Scientist: The target is a LexA repressor DNA-binding domain-containing protein from Chloroflexota: MSYISEMKPETARVLAYLREYVKARNGMAPALNEVSKACYMSINQVRIHLEILEARGFLRREPRRARAIWLIDDADD

The starting binder is a nanobody, numbered sequentially along its chain: QVQLQESGGGLVQAGGSLRLSCKASGISFSDFSVTWYRQAPGKERELVALISPLGVIDTVDSVKGRFTISRDNVQNTVYLEMNNLKPEDTAVYYCNALRRGYRRRYWGQGTQVTVSS

Folding the sequences together gives this model.
């Protein structure tokens, strides 16, 4: 079940970028500085939105590893 | 064994306040994102507010300014303070916990909030 409704636009923008990036690069996730540039956010702002997306269940991540973001399908329980 | 226990629900008149609690056993909440959801009869379950392990908060616009989420890692409890309650807030409220870096979600049993006009 998806809980995308009522997501703030800036958080949704990060998620959309992550989805497009991963799809275009056969599963590889962007580095934080790439997200920062593409979404017009500081790296700290990017970390905040990634934390929100992880908490909402849209991704899993390992913060200490570069590009360690894995998107979660809506079919995931 | 992980258990989440919601409490603090009940019947309240419009304009009133309630504080919901979600207390965990079998885990330390400090590593978890905790989210409050609600579900009214005949409606889809919806996210209300969340708090991340680092204290990042996301609150949906429909309750912003009225609902406040907080955590107390010493008491192993997350709270939802609900002020200026409206009949539209009537629902079963569930807490959900997701450990950072994992996919498994833990759910409480829910607590009923009923707001009469």

Colleague: Every structure and effect here comes from computational prediction, not measurement.

Scientist: What does mutating the binder's leucine 98 to phenylalanine do to predicted affinity?

Colleague: It reduces it. Leu98, in CDR3, only grazes target Glu54, Ala55 and Gly57, and the mutant has no reliable pose. The ring may be too bulky there.

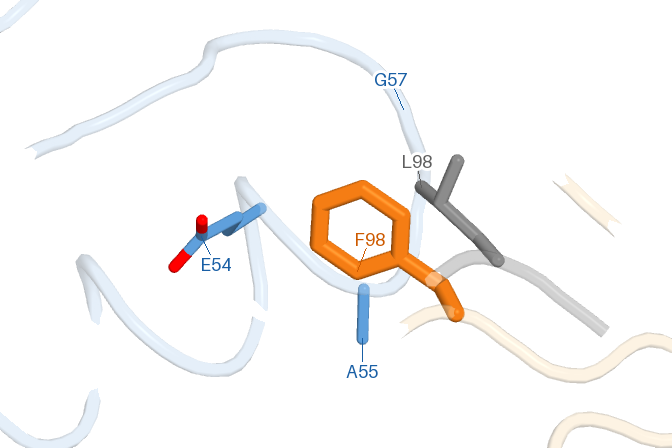
Leucine 98 to phenylalanine near target Glu54, Ala55 and Gly57, with the old side chain gray, the new orange and target residues blue. Here and below, any dashes link polar atoms that lie close in one sampled model; the description keeps to bonds found in a majority of the models.

Scientist: Would aspartate 31 to leucine with leucine 98 to arginine be expected to mature affinity?

Colleague: No, predicted affinity erodes sharply. Binder Asp31, in CDR1, has no lasting target contact, so I suspect the long, charged arginine near target Ala55. The mutant's placement is uncertain, though, and neither mutation is isolated.

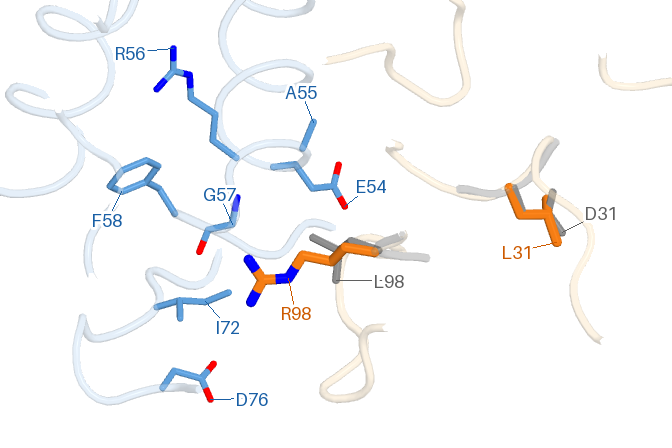
Leucine 98 to arginine and aspartate 31 to leucine, overlaid on the earlier pose, with target residues including Glu54, Ala55 and Gly57.

Scientist: Relative to the incumbent, still our starting design, should leucine 50 to isoleucine, glycine 101 to aspartate and arginine 103 to glutamine raise or lower binding?

Colleague: Lower it greatly, by prediction. Binder Leu50 rests against target Ala55 and Arg56, while Gly101 makes a backbone hydrogen bond to target Glu54. No convincing pose remains. An aspartate might repel that glutamate, but the blame could be shared.

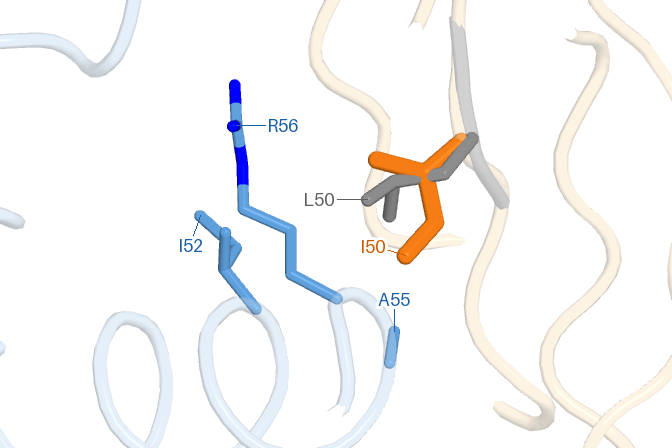
Leucine 50 to isoleucine, overlaid on the earlier pose, with target Ile52, Ala55 and Arg56.

Scientist: Do arginine 100 to histidine, glycine 101 to glutamine and arginine 103 to tryptophan hurt modelled binding?

Colleague: Yes, they do. Binder Arg100 forms salt bridges with target Glu51 and Glu54, which a mostly neutral histidine would struggle to replace. Losing glycine could also restrict CDR3, but without a dependable pose both ideas are conjecture.

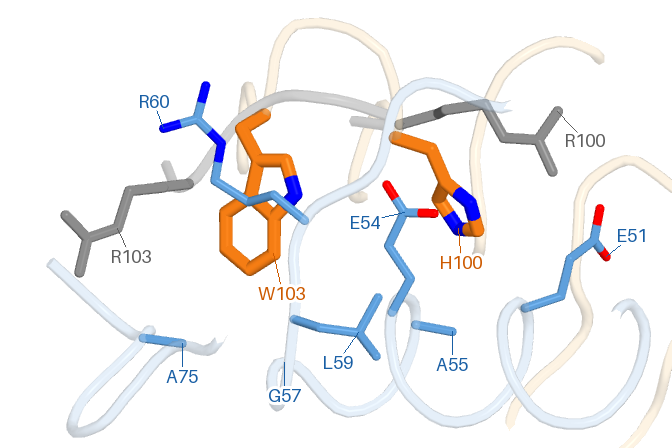
Arginine 100 to histidine and arginine 103 to tryptophan, with target residues including Glu51, Glu54 and Arg60.

Scientist: What does arginine 103 to isoleucine alone do to computed affinity?

Colleague: It leaves it about the same. The arginine skims target Arg60, Ile72 and Asp76, whereas isoleucine settles against Arg60 and Ile72. Binder Arg100 loses its salt bridge to target Glu54, perhaps offsetting the closer packing.

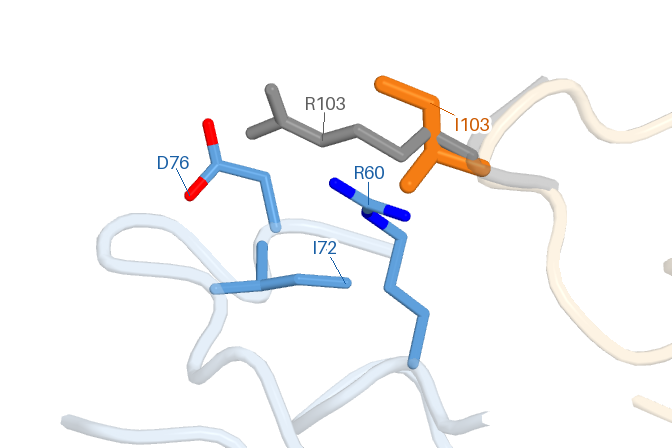
Arginine 103 to isoleucine beside target Arg60, Ile72 and Asp76.

Scientist: Would serine 28 to arginine, leucine 54 to lysine and tyrosine 102 to arginine count as affinity-maturing?

Colleague: No, predicted affinity stays flat. Binder position 28 remains out of contact, Lys54 lies against target Glu51 as leucine does, and Arg102 just reaches target Arg60. Binder Arg100 loses its salt bridges, which suggests they are dispensable.

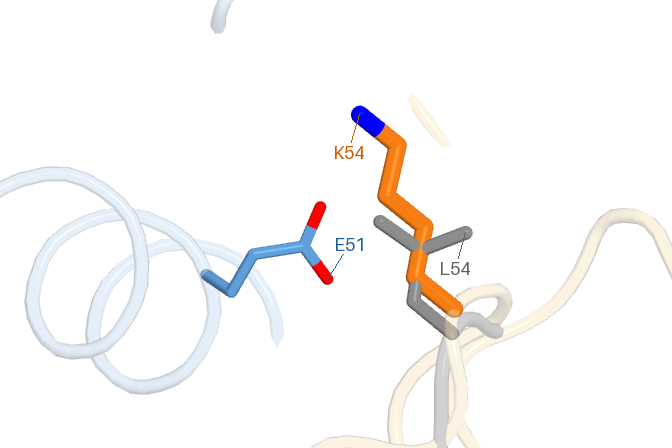
Leucine 54 to lysine beside target Glu51.

Scientist: Should threonine 35 to serine with threonine 59 to lysine raise or lower binding?

Colleague: Neither, the prediction says. Serine gives up only a faint touch on target Ala55. Binder position 59 keeps its hydrogen bond to target Lys8, presumably because a backbone bond can survive a side-chain swap.

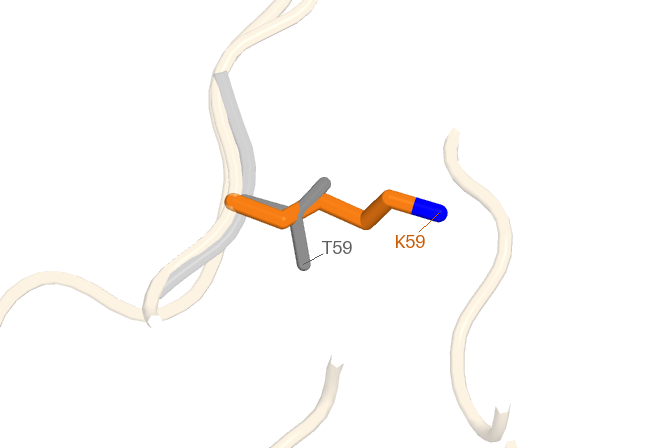
Threonine 59 to lysine, with no target residue near enough to draw.

Scientist: Does serine 52 to tyrosine with arginine 100 to valine hurt binding?

Colleague: Yes, predicted binding suffers badly, and the mutant cannot be placed reliably. Binder Ser52, in CDR2, sits against target Glu51 and hydrogen-bonds to it, so tyrosine may not fit. Valine also removes the charge that pairs with target Glu51 and Glu54.

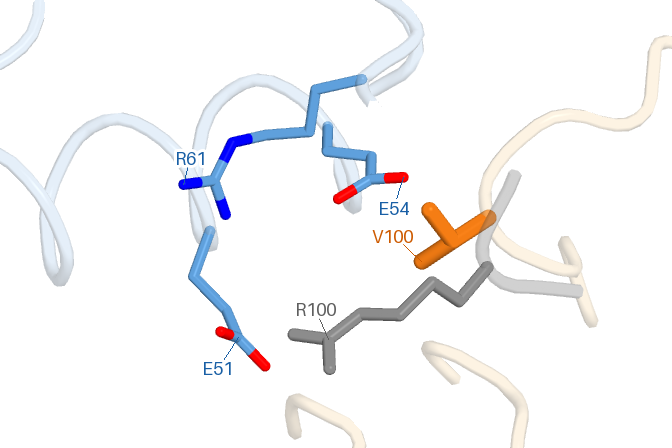
Arginine 100 to valine, overlaid on the earlier pose, with target Glu51, Glu54 and Arg61.

Scientist: What happens to affinity with leucine 54 to arginine, aspartate 58 to glutamate and tyrosine 102 to aspartate?

Colleague: It is predicted to fall steeply. Binder Asp58 forms salt bridges with target Lys8 and Arg56 and leans on Ile52. Glutamate keeps the charge, but its extra length could spoil that geometry. With other mutations present and no trustworthy pose, the cause stays open.

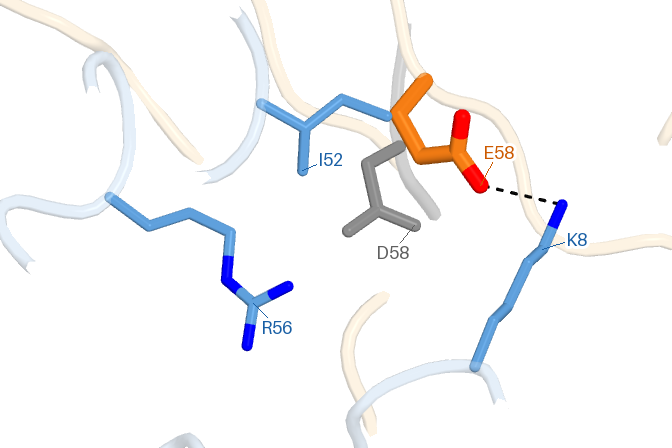
Aspartate 58 to glutamate among target Lys8, Ile52 and Arg56.

Scientist: Would serine 52 to threonine be considered affinity-maturing?

Colleague: Yes, predicted affinity improves greatly, and this becomes the incumbent. Threonine keeps serine's hydrogen bond and packing with target Glu51, and its added methyl may steady the arrangement. Binder Asp61 gains a salt bridge to target Lys8, Leu98 closes onto target Ala55, and binder Glu46 no longer sits near the like-charged target Glu6. Binder Val56 loses contact with target Glu51, and Arg100 its bridge to target Glu54.

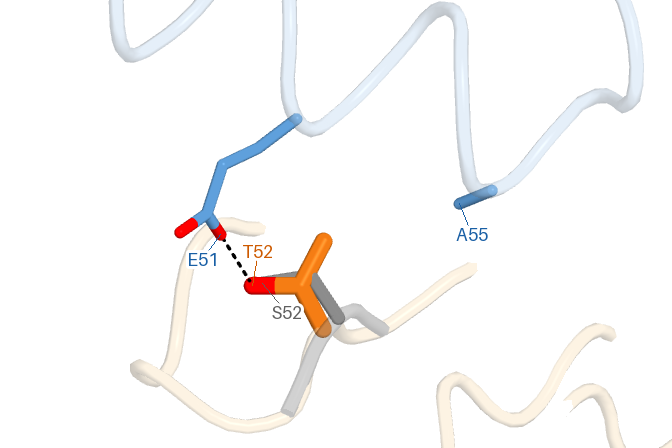
Serine 52 to threonine beside target Glu51 and Ala55.

Scientist: With Thr52 carried forward, would leucine 54 to lysine raise or lower binding?

Colleague: Neither; modelled binding holds level. Either side chain lies against target Glu51, and lysine forms no salt bridge despite its complementary charge.

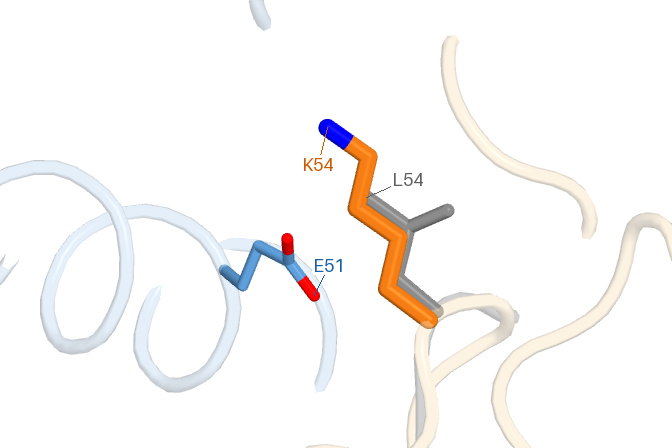
Leucine 54 to lysine next to target Glu51.

Scientist: Do leucine 50 to phenylalanine, leucine 54 to asparagine and arginine 105 to leucine hurt binding?

Colleague: Yes, severely in the prediction, leaving no credible pose. The binder's Leu50 and Leu54 touch target Ala55 and Glu51, respectively, and its Arg105 hydrogen-bonds to the target backbone at Ala55 and Arg56. A leucine side chain cannot make those bonds, and phenylalanine may crowd the helix.

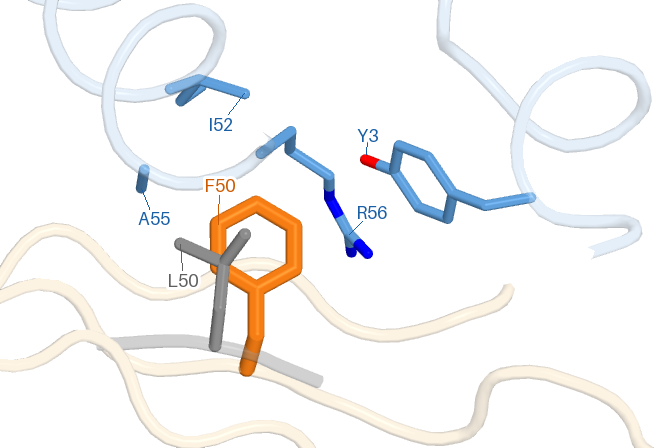
Leucine 50 to phenylalanine with target Tyr3, Ile52, Ala55 and Arg56.

Scientist: How does leucine 54 to asparagine with valine 56 to methionine affect affinity?

Colleague: Computed affinity drops a long way, and the pose becomes uncertain. Binder Val56 nestles against target Ile48 and Ile52, where methionine may be too long. Asparagine may also cover target Glu51 less well than leucine, so either mutation could be responsible.

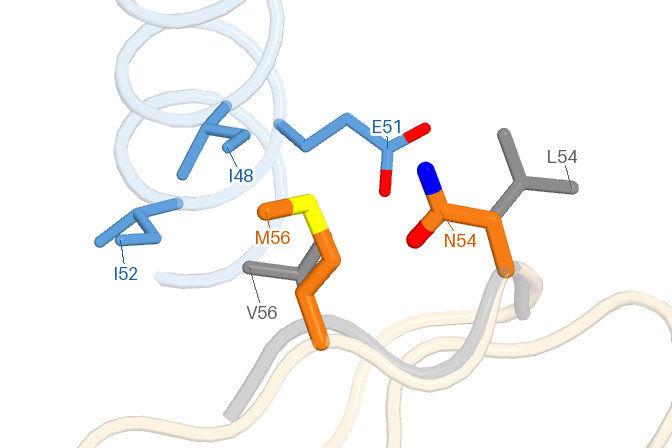
Valine 56 to methionine and leucine 54 to asparagine, overlaid on the earlier pose, with target Ile48, Glu51 and Ile52.

Scientist: Would threonine 35 to lysine, leucine 54 to arginine and arginine 103 to glutamate mature affinity?

Colleague: Yes, predicted affinity rises, and all three enter the incumbent. Where threonine hardly reaches target Ala55, Lys35 hydrogen-bonds to its backbone. Arg54 keeps the packing against target Glu51 and adds a salt bridge, while Glu103 lets go of target Ile72. The pose shifts, costing, among other contacts, binder Asp58's bridge to target Arg56 and Gly101's bond to target Glu54. The new bonds plausibly outweigh those losses, though no mutation is isolated.

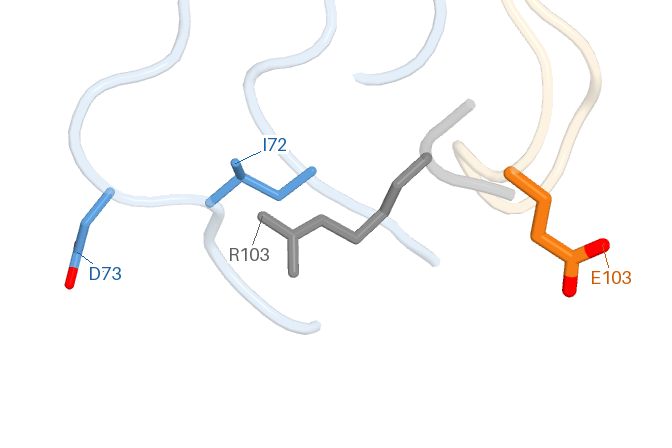
Arginine 103 to glutamate with target Ile72 and Asp73.

Scientist: Against that incumbent, should reverting glutamate 103 to arginine raise or lower binding?

Colleague: Neither, by prediction, so Glu103 stays. Arginine regains contact with target Ile72 and forms a salt bridge with Asp74, so the contacts don't explain the flat result. It does suggest that the preceding gain comes from binder Lys35, Arg54 or both.

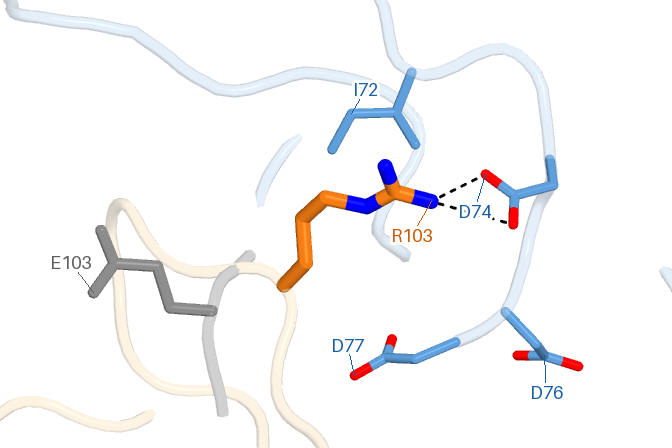
Glutamate 103 to arginine, with the old binder overlaid on the new pose, near target Ile72, Asp74, Asp76 and Asp77.

Scientist: Do leucine 98 to phenylalanine, glutamate 103 to arginine and arginine 104 to glutamate hurt binding?

Colleague: Yes, modelled binding weakens. Phe98 trades leucine's packing against target Ala55 for a glancing contact with Glu54, and binder positions 103 and 104 have no steady partner. Restoring binder Asp58's bridge to target Arg56 apparently cannot compensate. Phenylalanine is the likeliest cause, since it also sets back the starting design.

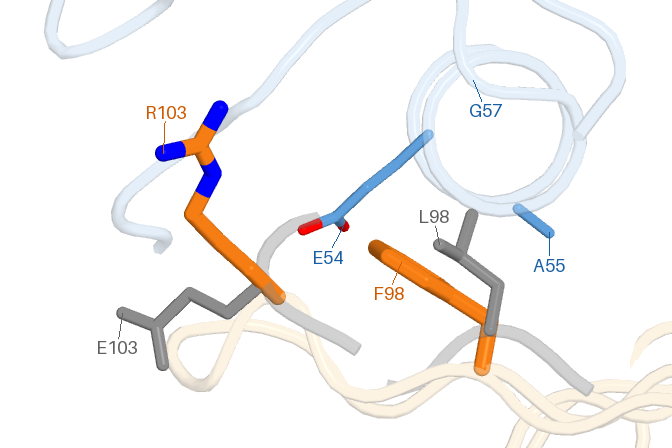
Leucine 98 to phenylalanine and glutamate 103 to arginine, with target Glu54, Ala55 and Gly57.

Scientist: What does tyrosine 102 to threonine with glutamate 103 to arginine do to affinity?

Colleague: It raises predicted affinity, and both are kept. Tyrosine lies against target Gly57, Arg60 and Ile72, whereas threonine merely brushes Arg60. Binder Arg103 meets target Ile72 and pairs with Asp74, and binder Gly101 recovers its backbone bond to target Glu54. Since arginine alone changes little, threonine seems to make the difference, perhaps by letting the loop settle with Arg103 in place.

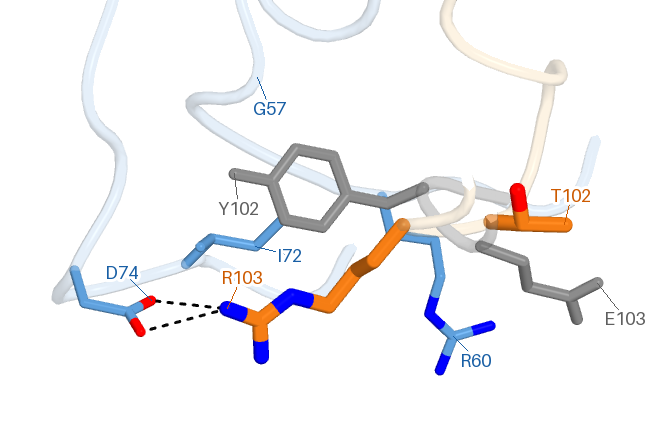
Tyrosine 102 to threonine and glutamate 103 to arginine, with target Gly57, Arg60, Ile72 and Asp74.

Scientist: Would threonine 59 to glutamine, leucine 98 to isoleucine and glycine 101 to lysine be expected to raise or lower binding?

Colleague: Lower it, most likely. Gln59 preserves the backbone bond to target Lys8, but Ile98 scarcely meets target Ala55, and Lys101 loses the bond to target Glu54 while edging toward the positive Arg60. Binder Arg100 gains a salt bridge to target Glu54 as Arg103 loses its own to target Asp74. That points to the CDR3 mutations, without separating them.

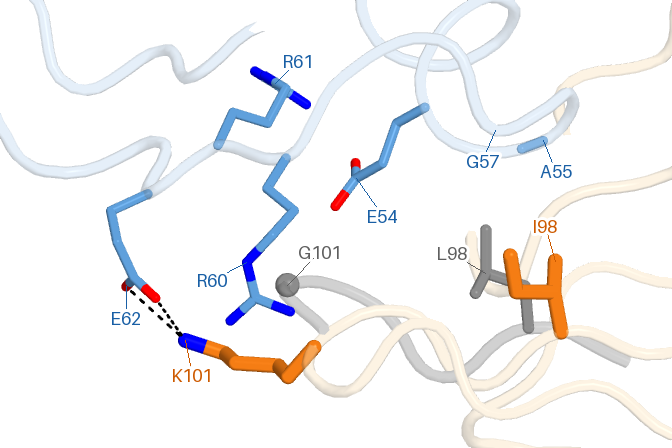
Glycine 101 to lysine and leucine 98 to isoleucine, with target residues including Glu54, Ala55 and Arg60.

Scientist: Which design is best overall?

Colleague: The one carrying Lys35, Thr52, Arg54 and Thr102, with the original Arg103 restored. It has a confidently modelled interface and is predicted to bind far better than the start: QVQLQESGGGLVQAGGSLRLSCKASGISFSDFSVKWYRQAPGKERELVALITPRGVIDTVDSVKGRFTISRDNVQNTVYLEMNNLKPEDTAVYYCNALRRGTRRRYWGQGTQVTVSS

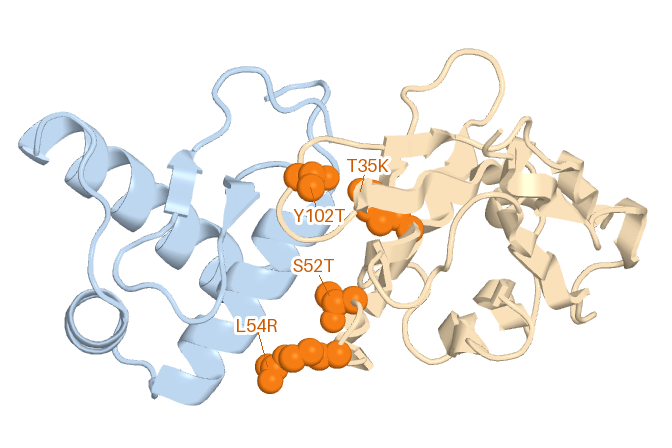
The final complex, with the target pale blue, the binder pale orange and side chains that differ from the start as orange spheres.

Scientist: So what does this target want from a binder?

Colleague: The predictions favor a close fit around its helix from Glu51 to Arg56. Target Glu51 suits a small hydroxyl side chain at binder position 52, where threonine is the clearest single gain, with arginine alongside at 54. Binder Leu50, Val56 and Leu98 supply aliphatic packing around target Ile52 and Ala55, while binder Lys35 and Gly101 hydrogen-bond to the helix. On the flanks, binder Asp58 and Asp61 pair with target Lys8, and a small residue at binder position 102 works well with Arg103 reaching target Asp74.

The predictions disfavor phenylalanine at binder position 98. Mutants that replace Leu50, Val56, Asp58 or Gly101, or introduce Tyr52 or Asn54, also fare worse, though always in combinations. Avoid relying on added positive charge or an extra salt bridge alone, since either can leave predicted binding unchanged.